A binder at this site on a HAD superfamily phosphatase from the Terrabacteria group faces a mixed surface. It has to cover exposed hydrophobic side chains while accommodating the charges and backbone groups between them, which are costly to pull from water without a new partner.

Target sequence: MKVTKKILRCGFDLDGTLFSIKLMLQRFNEATGKRIEFSQLNNYSFADVFKISDQQEYDIFSRIKTDINLHSKPLKKTANLVRHLSRQGIEIDIITARRESAMEETKIALKESGIVFDKIFINQPNKYNVIKDLNLTRYFDDQGQLIERLMKTDVADFCELTLIDAPYNQKFSCHSRFYV

The starting design, a 75-residue minibinder with two helices: VSDSDLYPKTPQGKRLLEQYRRVLALREELGRLTALRDAGEATAAQAARREEVRIALRRATSAFFAEVDDPFEQE

Predicted complex (target, then binder):
């Protein structure tokens, strides 16, 4: 087995981290007849924010998910950070809960947004295992409950857990915040 | 390609390379000490050292990314 030099690795979620959720917000406003602004997103759950059932949320999302996956805009500051980290020799791993069926549209969106990356790990709702197995140095996500849960595990010993600052994640524990 | 080739020879580049190397060394030491703990083979001294390394790594990682991130936030 070849012994390779250890390289620092950073993991990034997609939706809310590398891509804006504003298109998803717009489509939910259209579907529900509401006018909720991004600053009013005080909960990660759109069902809670829009006061709809989990089934209603699922039904709306199912209709719009291809549009969201293809056409959400990159978050410029996060995309620029990724380019900067990559130029410093840091491996960029994308880790997303998007389903395997979304792989091709995800690759298209990444290419059209100019987001550089080394590897993509799709269908990964359990971020703990991937963070641990890849021995990530830093991990970025906008989901407050997820990051706070990870802070209570052994990955917090070696991985800097960074929240992408957002109205819906202000109360959650993390190592650092990145402002978009 | 060596680590030194990834960083410019400027004072900032030299600081980044030093921080990069420190983070790598601490991660490697933490990994070794964690393997001993998980195998039930860590001495009390090794357990104490692991805690020292964990804290040092937290600080070194934060310092490195603060240096890497800082010029970028002005863009």
């Amino acid at each position: 087995m070849k012994v390779t030099k250890k390289i620092l690795r950073c993991g990034f979620d997609l939706d809310g981290t590398l891509f804006s959720i504003k298109l998803m917000l717009q489509r939910f406003n259209e579907a529900t007849g509401k006018r909720i602004e991004f600053s009013q997103l005080n909960n990660y759950s759109f069902a809670d924010v829009f006061k709809i059932s989990d089934q209603q949320e699922y039904d709306i999302f199912s209709r719009i998910k291809t549009d969201i996956n293809l056409h959400s805009k990159p978050l410029k500051k996060t995309a620029n950070l990724v380019r900067h980290l990559s130029r410093q020799g840091i491996e960029i791993d994308i880790i997303t809960a998007r389903r395997e069926s979304a792989m091709e549209e995800t690759k298209i969106a990444l290419k059209e947004s100019g987001i550089v990356f080394d590897k993509i790990f799709i269908n990964q709702p359990n971020k703990y295992n991937v963070i641990k197995d890849l021995n990530l140095t830093r991990y970025f996500d906008d989901q407050g409950q997820l990051i706070e849960r990870l802070m209570k595990t052994d990955v917090a010993d070696f991985c800097e857990l960074t929240l992408i600052d957002a109205p819906y994640n202000q109360k959650f524990s993390c190592h650092s915040r990145f402002y978009v | 390609v060596s680590d030194s080739d990834l960083y410019p020879k400027t004072p900032q580049g030299k600081r980044l390379l030093e921080q990069y190397r420190r983070v790598l060394a601490l991660r490697e030491e933490l990994g070794r000490l964690t393997a001993l703990r998980d195998a039930g083979e860590a001495t009390a001294a090794q357990a104490a050292r692991r805690e020292e390394v964990r804290i040092a790594l937290r600080r070194a990682t934060s310092a490195f990314f603060a240096e890497v991130d800082d010029p970028f936030e002005q863009e």

All structures and binding effects here are computational predictions, with no experimental measurement behind them. Each step makes substitutions in the binder and is compared with the baseline, the best design so far.

## Step 1: Positions 65, 68 and 72

Introduced into the starting design, Phe65→Gln + Val68→Met + Phe72→Lys is a large predicted setback for binding. Phe65 lies against the target's Cys10, Leu85, Thr137 and Arg138, whereas Gln65 meets target Ser176 in a different binding orientation. Met68 takes over part of the vacated patch, but Lys72 leaves target His84. Losing both aromatic rings plausibly costs more than methionine restores.

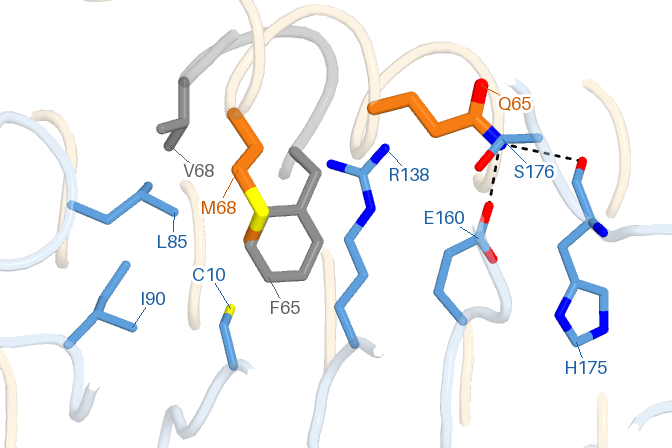
Phe65→Gln + Val68→Met near target Cys10, Leu85 and Arg138, with old side chains gray, new ones orange and target residues blue. Dashes in these pictures mark polar contacts in a single prediction; only those that persist from model to model count as bonds in the text.

## Step 2: Positions 64 and 72

Carrying Phe64→Ile + Phe72→Gly, the binder is predicted to fall far short of the baseline. Phe64 covers target Leu8 and Ile90, while the shorter Ile64 only grazes Leu8. Gly72 gives up target His84, and the binder shifts. Glycine may also loosen the helix.

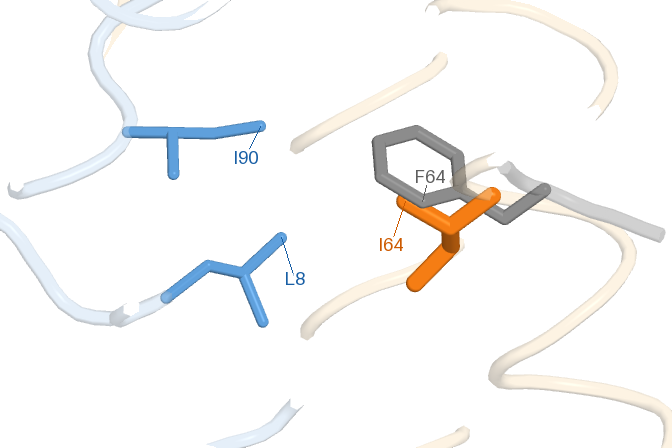
Phe64→Ile beside target Leu8 and Ile90.

## Step 3: Positions 7, 20 and 54

The Tyr7→Ala + Tyr20→Thr + Arg54→Pro variant's predicted affinity decreases. Ala7 loses tyrosine's packing against target Gln88 and its hydrogen bond to that residue's backbone, and Thr20 hardly reaches target Leu8. Pro54 still meets target Asp157, although proline can strain a helix.

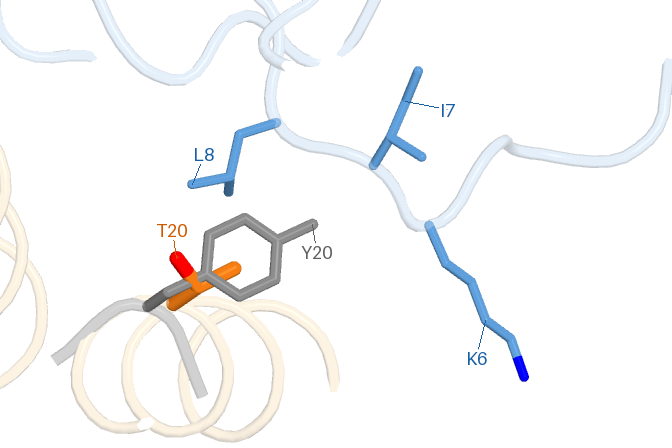
Tyr20→Thr near target Lys6, Ile7 and Leu8.

## Step 4: Positions 6, 23 and 72

For Leu6→Val + Val23→Phe + Phe72→Ala, computed affinity declines sharply. Binder position 6 has little contact to lose, and Phe23 stays on target Leu8. Ala72, however, drops target His84, and the binder's Phe65 and Arg27 each lose some of their contacts, so the damage may be spread across the interface.

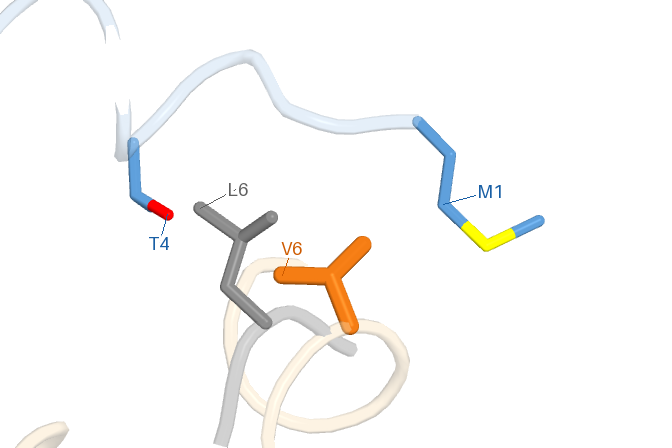
Leu6→Val with target Met1 and Thr4, the old binder superimposed on the new pose.

## Step 5: Positions 7, 50 and 54

Introducing Tyr7→His + Arg50→His + Arg54→Ala sets predicted binding back. His7 does not hold target Gln88 as tyrosine does, and target Asp157 loses both its salt bridge to Arg50 and its packing against Arg54. Neither replacement offers that carboxylate the reach or dependable positive charge of arginine.

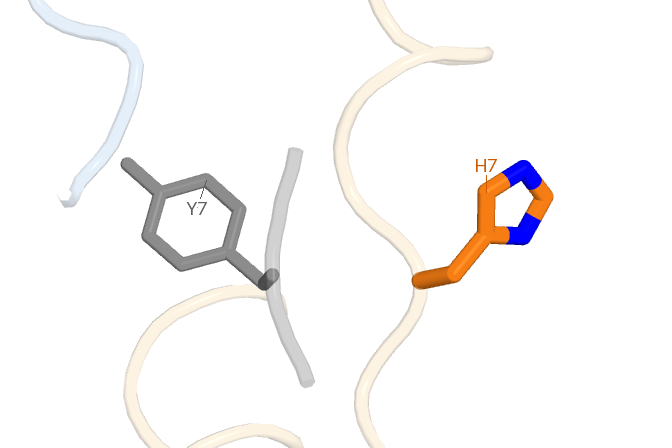
Tyr7→His, with the old binder superimposed on the new pose and no target residue near enough to draw.

## Step 6: Positions 50 and 58

With Arg50→Lys + Arg58→Asn, the binder underperforms the baseline in modelled binding. Lys50 keeps the charge but not the salt bridge to target Asp157, and the shorter Asn58 loses target His175. Even a conservative substitution can break an ion pair.

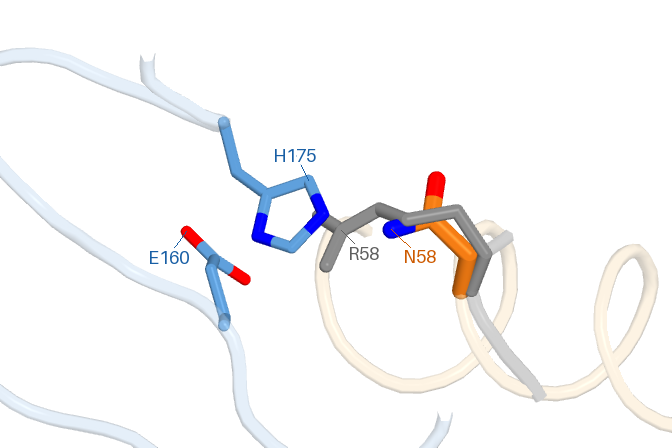
Arg58→Asn near target Glu160 and His175.

## Step 7: Positions 20, 27 and 65

The Tyr20→Thr + Arg27→Val + Phe65→Ser variant's expected affinity drops steeply. It cannot be placed reliably, so its contacts are unknown. In the baseline, Arg27 hydrogen-bonds to target Asn135 and the backbone of Phe158, which a valine side chain cannot do. The loss of aromatic packing at binder positions 20 and 65 may compound this.

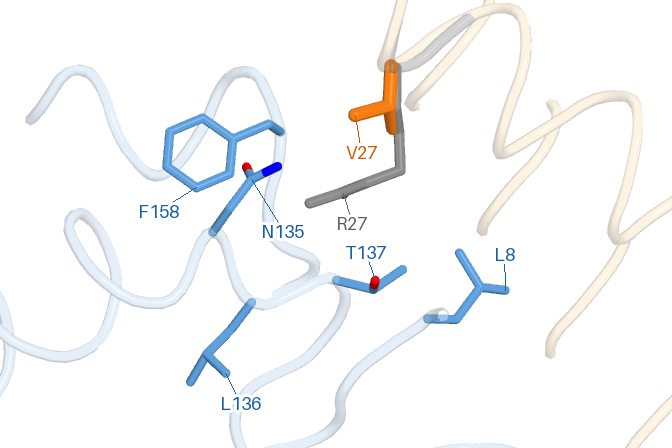
Arg27→Val near target Asn135, Thr137 and Phe158, with the variant overlaid on the earlier design's pose.

## Step 8: Positions 27 and 57

For Arg27→Thr + Leu57→Asp, predicted affinity declines. Thr27 only brushes target Asn135 and Phe158, without arginine's hydrogen bonds. Asp57 gives up leucine's packing against target Phe158 and brings a negative charge near target Asp157, probably a poor fit on both counts.

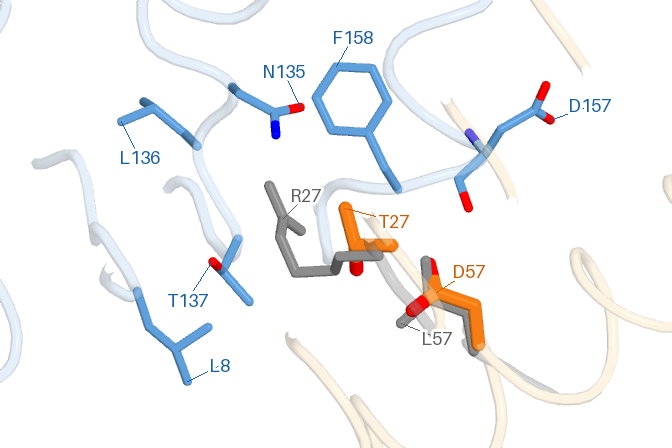
Arg27→Thr + Leu57→Asp around target Asn135, Asp157 and Phe158.

## Step 9: Positions 54 and 64

In this binder, Arg54→His + Phe64→Ile is a major setback for computed binding. No dependable arrangement emerges to show what becomes of their contacts with target Asp157, Leu8 and Ile90. Ile64 also features in the large loss of step 2, which suggests the ring matters, though neither step isolates it.

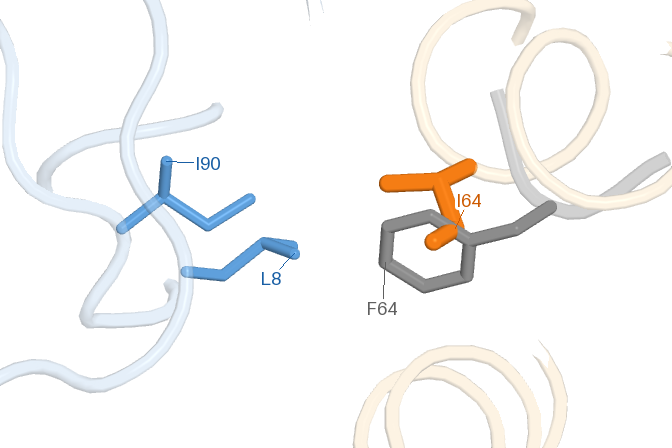
Phe64→Ile with target Leu8 and Ile90.

## Step 10: Positions 27, 61 and 65

Bearing Arg27→Tyr + Thr61→Leu + Phe65→Asn, the binder is predicted to trail the baseline by a wide margin. It shifts, with Tyr27 keeping a hydrogen bond only to the backbone of target Asn135 and Leu61 making little contact. Asn65 hydrogen-bonds to target Glu160 but abandons Cys10 and Leu85. The new polar contact apparently cannot offset these losses.

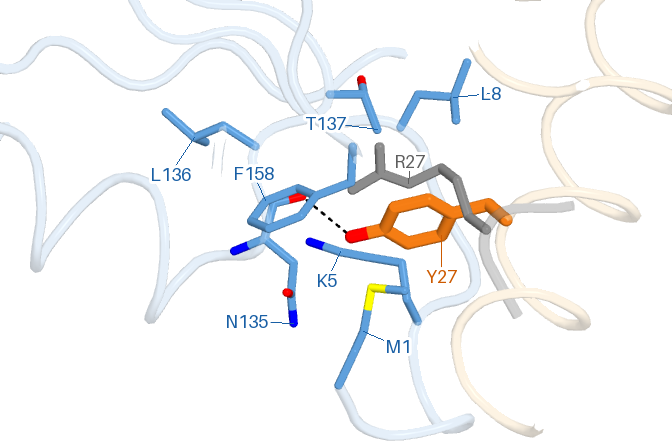
Arg27→Tyr among target Met1, Lys5, Asn135, Thr137 and Phe158.

## Step 11: Positions 24 and 27

The Leu24→Tyr + Arg27→Phe variant's modelled affinity falls. Tyr24 extends leucine's contact with target Leu8 to Lys6 and Ile7. Phe27 rests on target Asn135, Leu136, Thr137 and Phe158 but makes none of arginine's hydrogen bonds. These loops seem to need a donor more than extra covering.

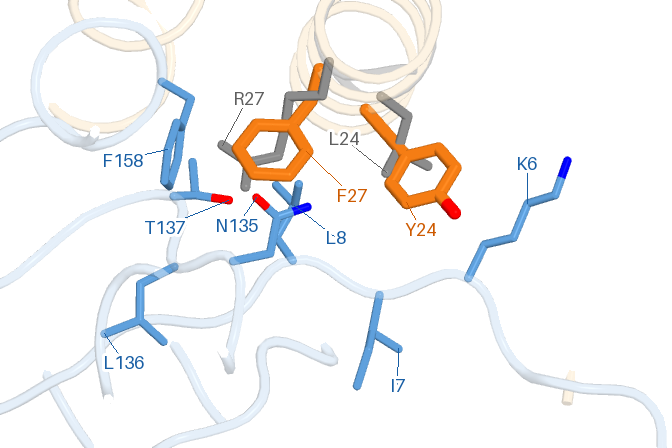
Leu24→Tyr + Arg27→Phe near target Lys6, Leu8, Asn135 and Phe158.

## Step 12: Positions 20, 30 and 57

For Tyr20→Trp + Leu30→Ile + Leu57→Trp, expected affinity declines greatly. The original side chains sit against target Leu8, Asp157 and Phe158. Bulky tryptophans might crowd these surfaces, but the variant's placement is too uncertain for contacts to explain the result.

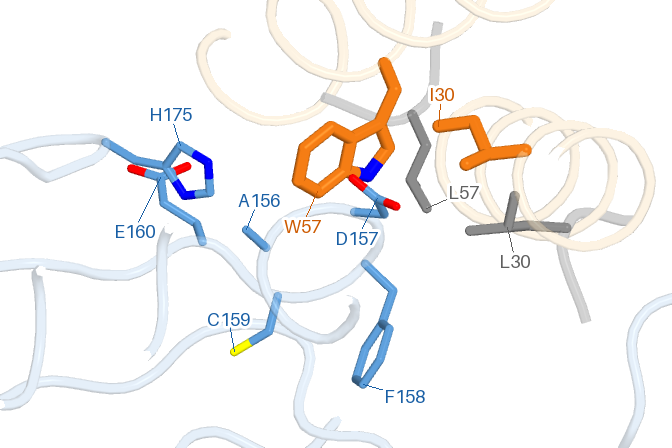
Leu30→Ile + Leu57→Trp near target Asp157, Phe158 and Glu160.

## Step 13: Positions 2, 24 and 72

Introduced together, Ser2→Asn + Leu24→Met + Phe72→Ser is roughly neutral for predicted binding, and is not kept. Binder position 2 stays off the target, Met24 adds target Lys6 and Ile7 to its Leu8 contact, and Ser72 loses target His84. Phe72 is thus dispensable in this setting, perhaps because Met24 compensates.

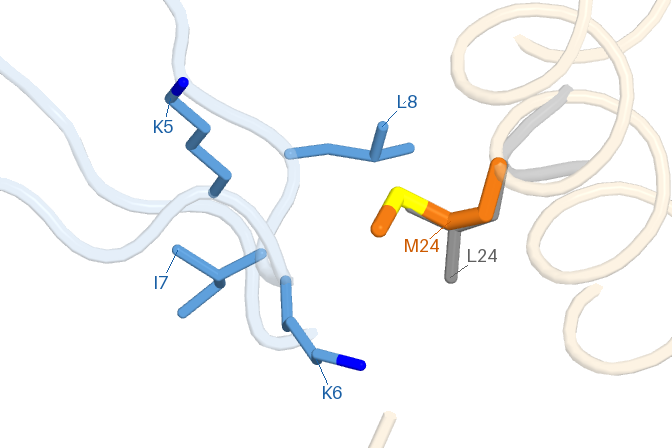
Leu24→Met beside target Lys5, Lys6, Ile7 and Leu8.

## Step 14: Positions 58 and 73

Carrying Arg58→His + Glu73→Tyr, the binder about matches the baseline in computed binding. His58 preserves the packing against target His175. Tyr73 settles against target Lys77 and Phe178, where glutamate only skims Lys77, but the added contact brings no clear net gain. The starting design remains the baseline.

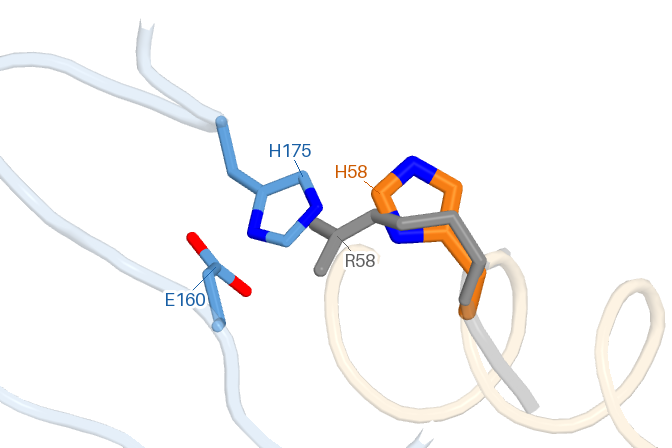
Arg58→His beside target Glu160 and His175.

## Step 15: Positions 20 and 61

The Tyr20→Arg + Thr61→Tyr variant's predicted affinity increases. Arg20 still lies against target Leu8 and adds a hydrogen bond to the backbone of target Gln88. Where Thr61 makes only glancing contact, Tyr61 covers target Thr137, Phe158 and Glu160 and bonds to the Phe158 backbone. Both pair packing with a polar tip, which may outweigh the contacts that binder Val23 and Phe65 lose. Both substitutions enter the baseline.

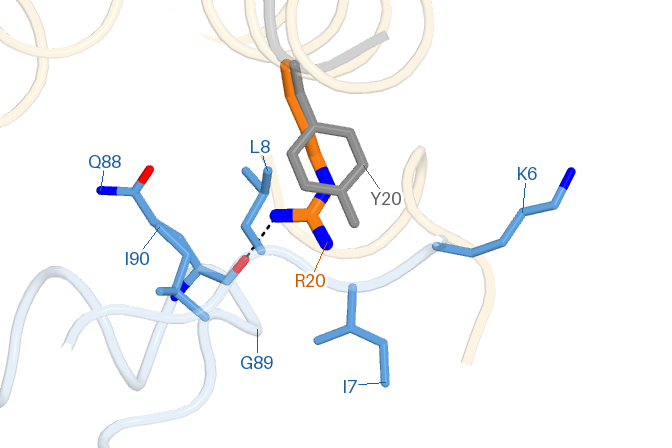
Tyr20→Arg near target Leu8, Gln88 and Ile90.

## Step 16: Positions 30, 61 and 71

For Leu30→Phe + Tyr61→Thr + Pro71→Ala, modelled affinity improves. Phe30 keeps target Asp157 but leaves Phe158, the restored Thr61 surrenders tyrosine's contacts, and Ala71 just reaches target His84. Binder Arg54 replaces Arg50 in the salt bridge to Asp157, and binder Phe65 regains target Cys10. Removing proline may steady the second helix, but no single substitution can be credited. This variant becomes the baseline.

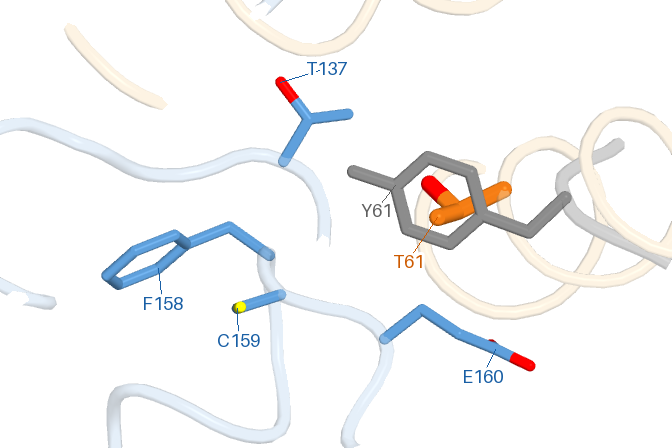
Tyr61→Thr near target Thr137, Phe158 and Glu160.

## Step 17: Positions 6, 20 and 72

Introduced into the new baseline, Leu6→Tyr + Arg20→Leu + Phe72→Val is a predicted setback for binding. Tyr6 adds contact with target Arg87, but Leu20, while still on target Leu8, loses the hydrogen bond to target Gln88. In this baseline Phe72 spans target Lys77, Asn80, Leu81, His84 and Phe178, and the smaller valine misses Lys77 and Phe178.

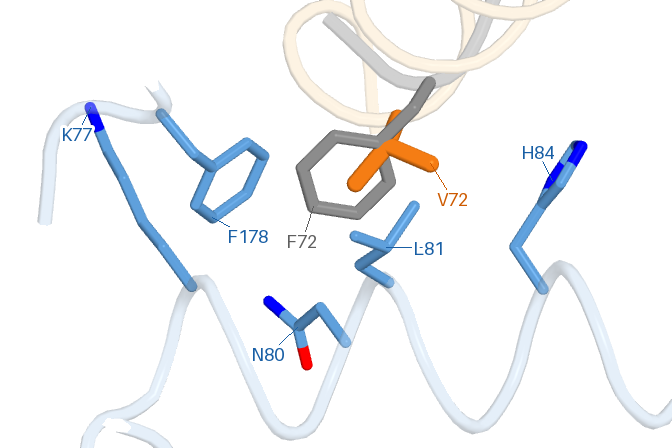
Phe72→Val among target Lys77, Asn80, Leu81, His84 and Phe178.

## Step 18: Positions 65 and 72

With Phe65→Glu + Phe72→Thr, the binder is expected to bind far less well than the baseline. No trustworthy complex is obtained. As in step 1, the rings facing target Cys10 and His84 are both removed, and burying a charge in place of Phe65 would probably be costly too.

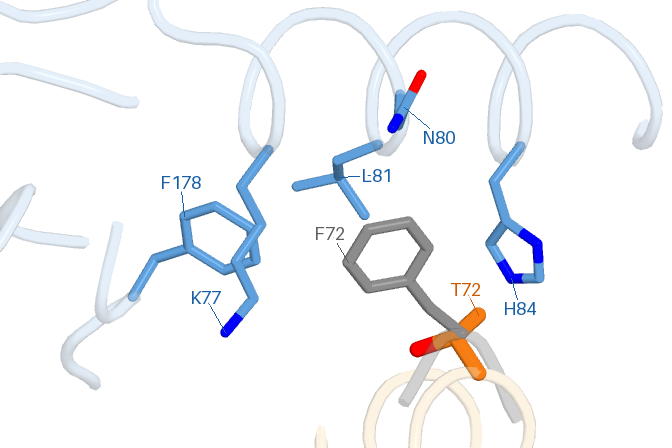
Phe72→Thr near target Leu81, His84 and Phe178, with the variant overlaid on the earlier design's pose.

## The resulting design

The best design overall is that of step 16, predicted to bind far better than the start. It carries Tyr20→Arg + Leu30→Phe + Pro71→Ala, with position 61 back at threonine.

Final sequence: VSDSDLYPKTPQGKRLLEQRRRVLALREEFGRLTALRDAGEATAAQAARREEVRIALRRATSAFFAEVDDAFEQE

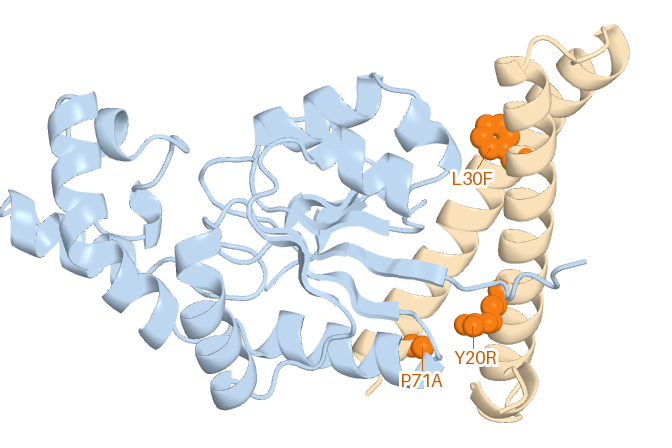
The whole final complex, with the target pale blue, the binder pale orange and side chains that differ from the start as orange spheres.

The predictions favor hydrophobic packing bordered by long polar side chains, though every inference rests on substitutions made in groups. They favor phenylalanine at binder position 64, over target Leu8, and at 65, over target Cys10, Thr137 and Arg138, with binder Leu57 against target Phe158. Phe72 suits the surface around target His84, although one variant does without it at little predicted cost.

Around this core, the predictions favor arginine: at binder position 27 for the target backbone at Asn135 and Phe158, at 20 for the target backbone at Gln88, and at 50 or 54 for target Asp157. Binder Arg58 engages target Glu160 and His175, though histidine there appears tolerated. Phe30 and Ala71 belong to the favored combination, without separate evidence for either.

The predictions disfavor polar residues at binder position 65, isoleucine at 64, side chains that forfeit the hydrogen bonds at 27, and an acid or great bulk at 57. They also lean against proline within the second helix, and against gaining contact area at the expense of hydrogen bonds to the target loop around Asn135.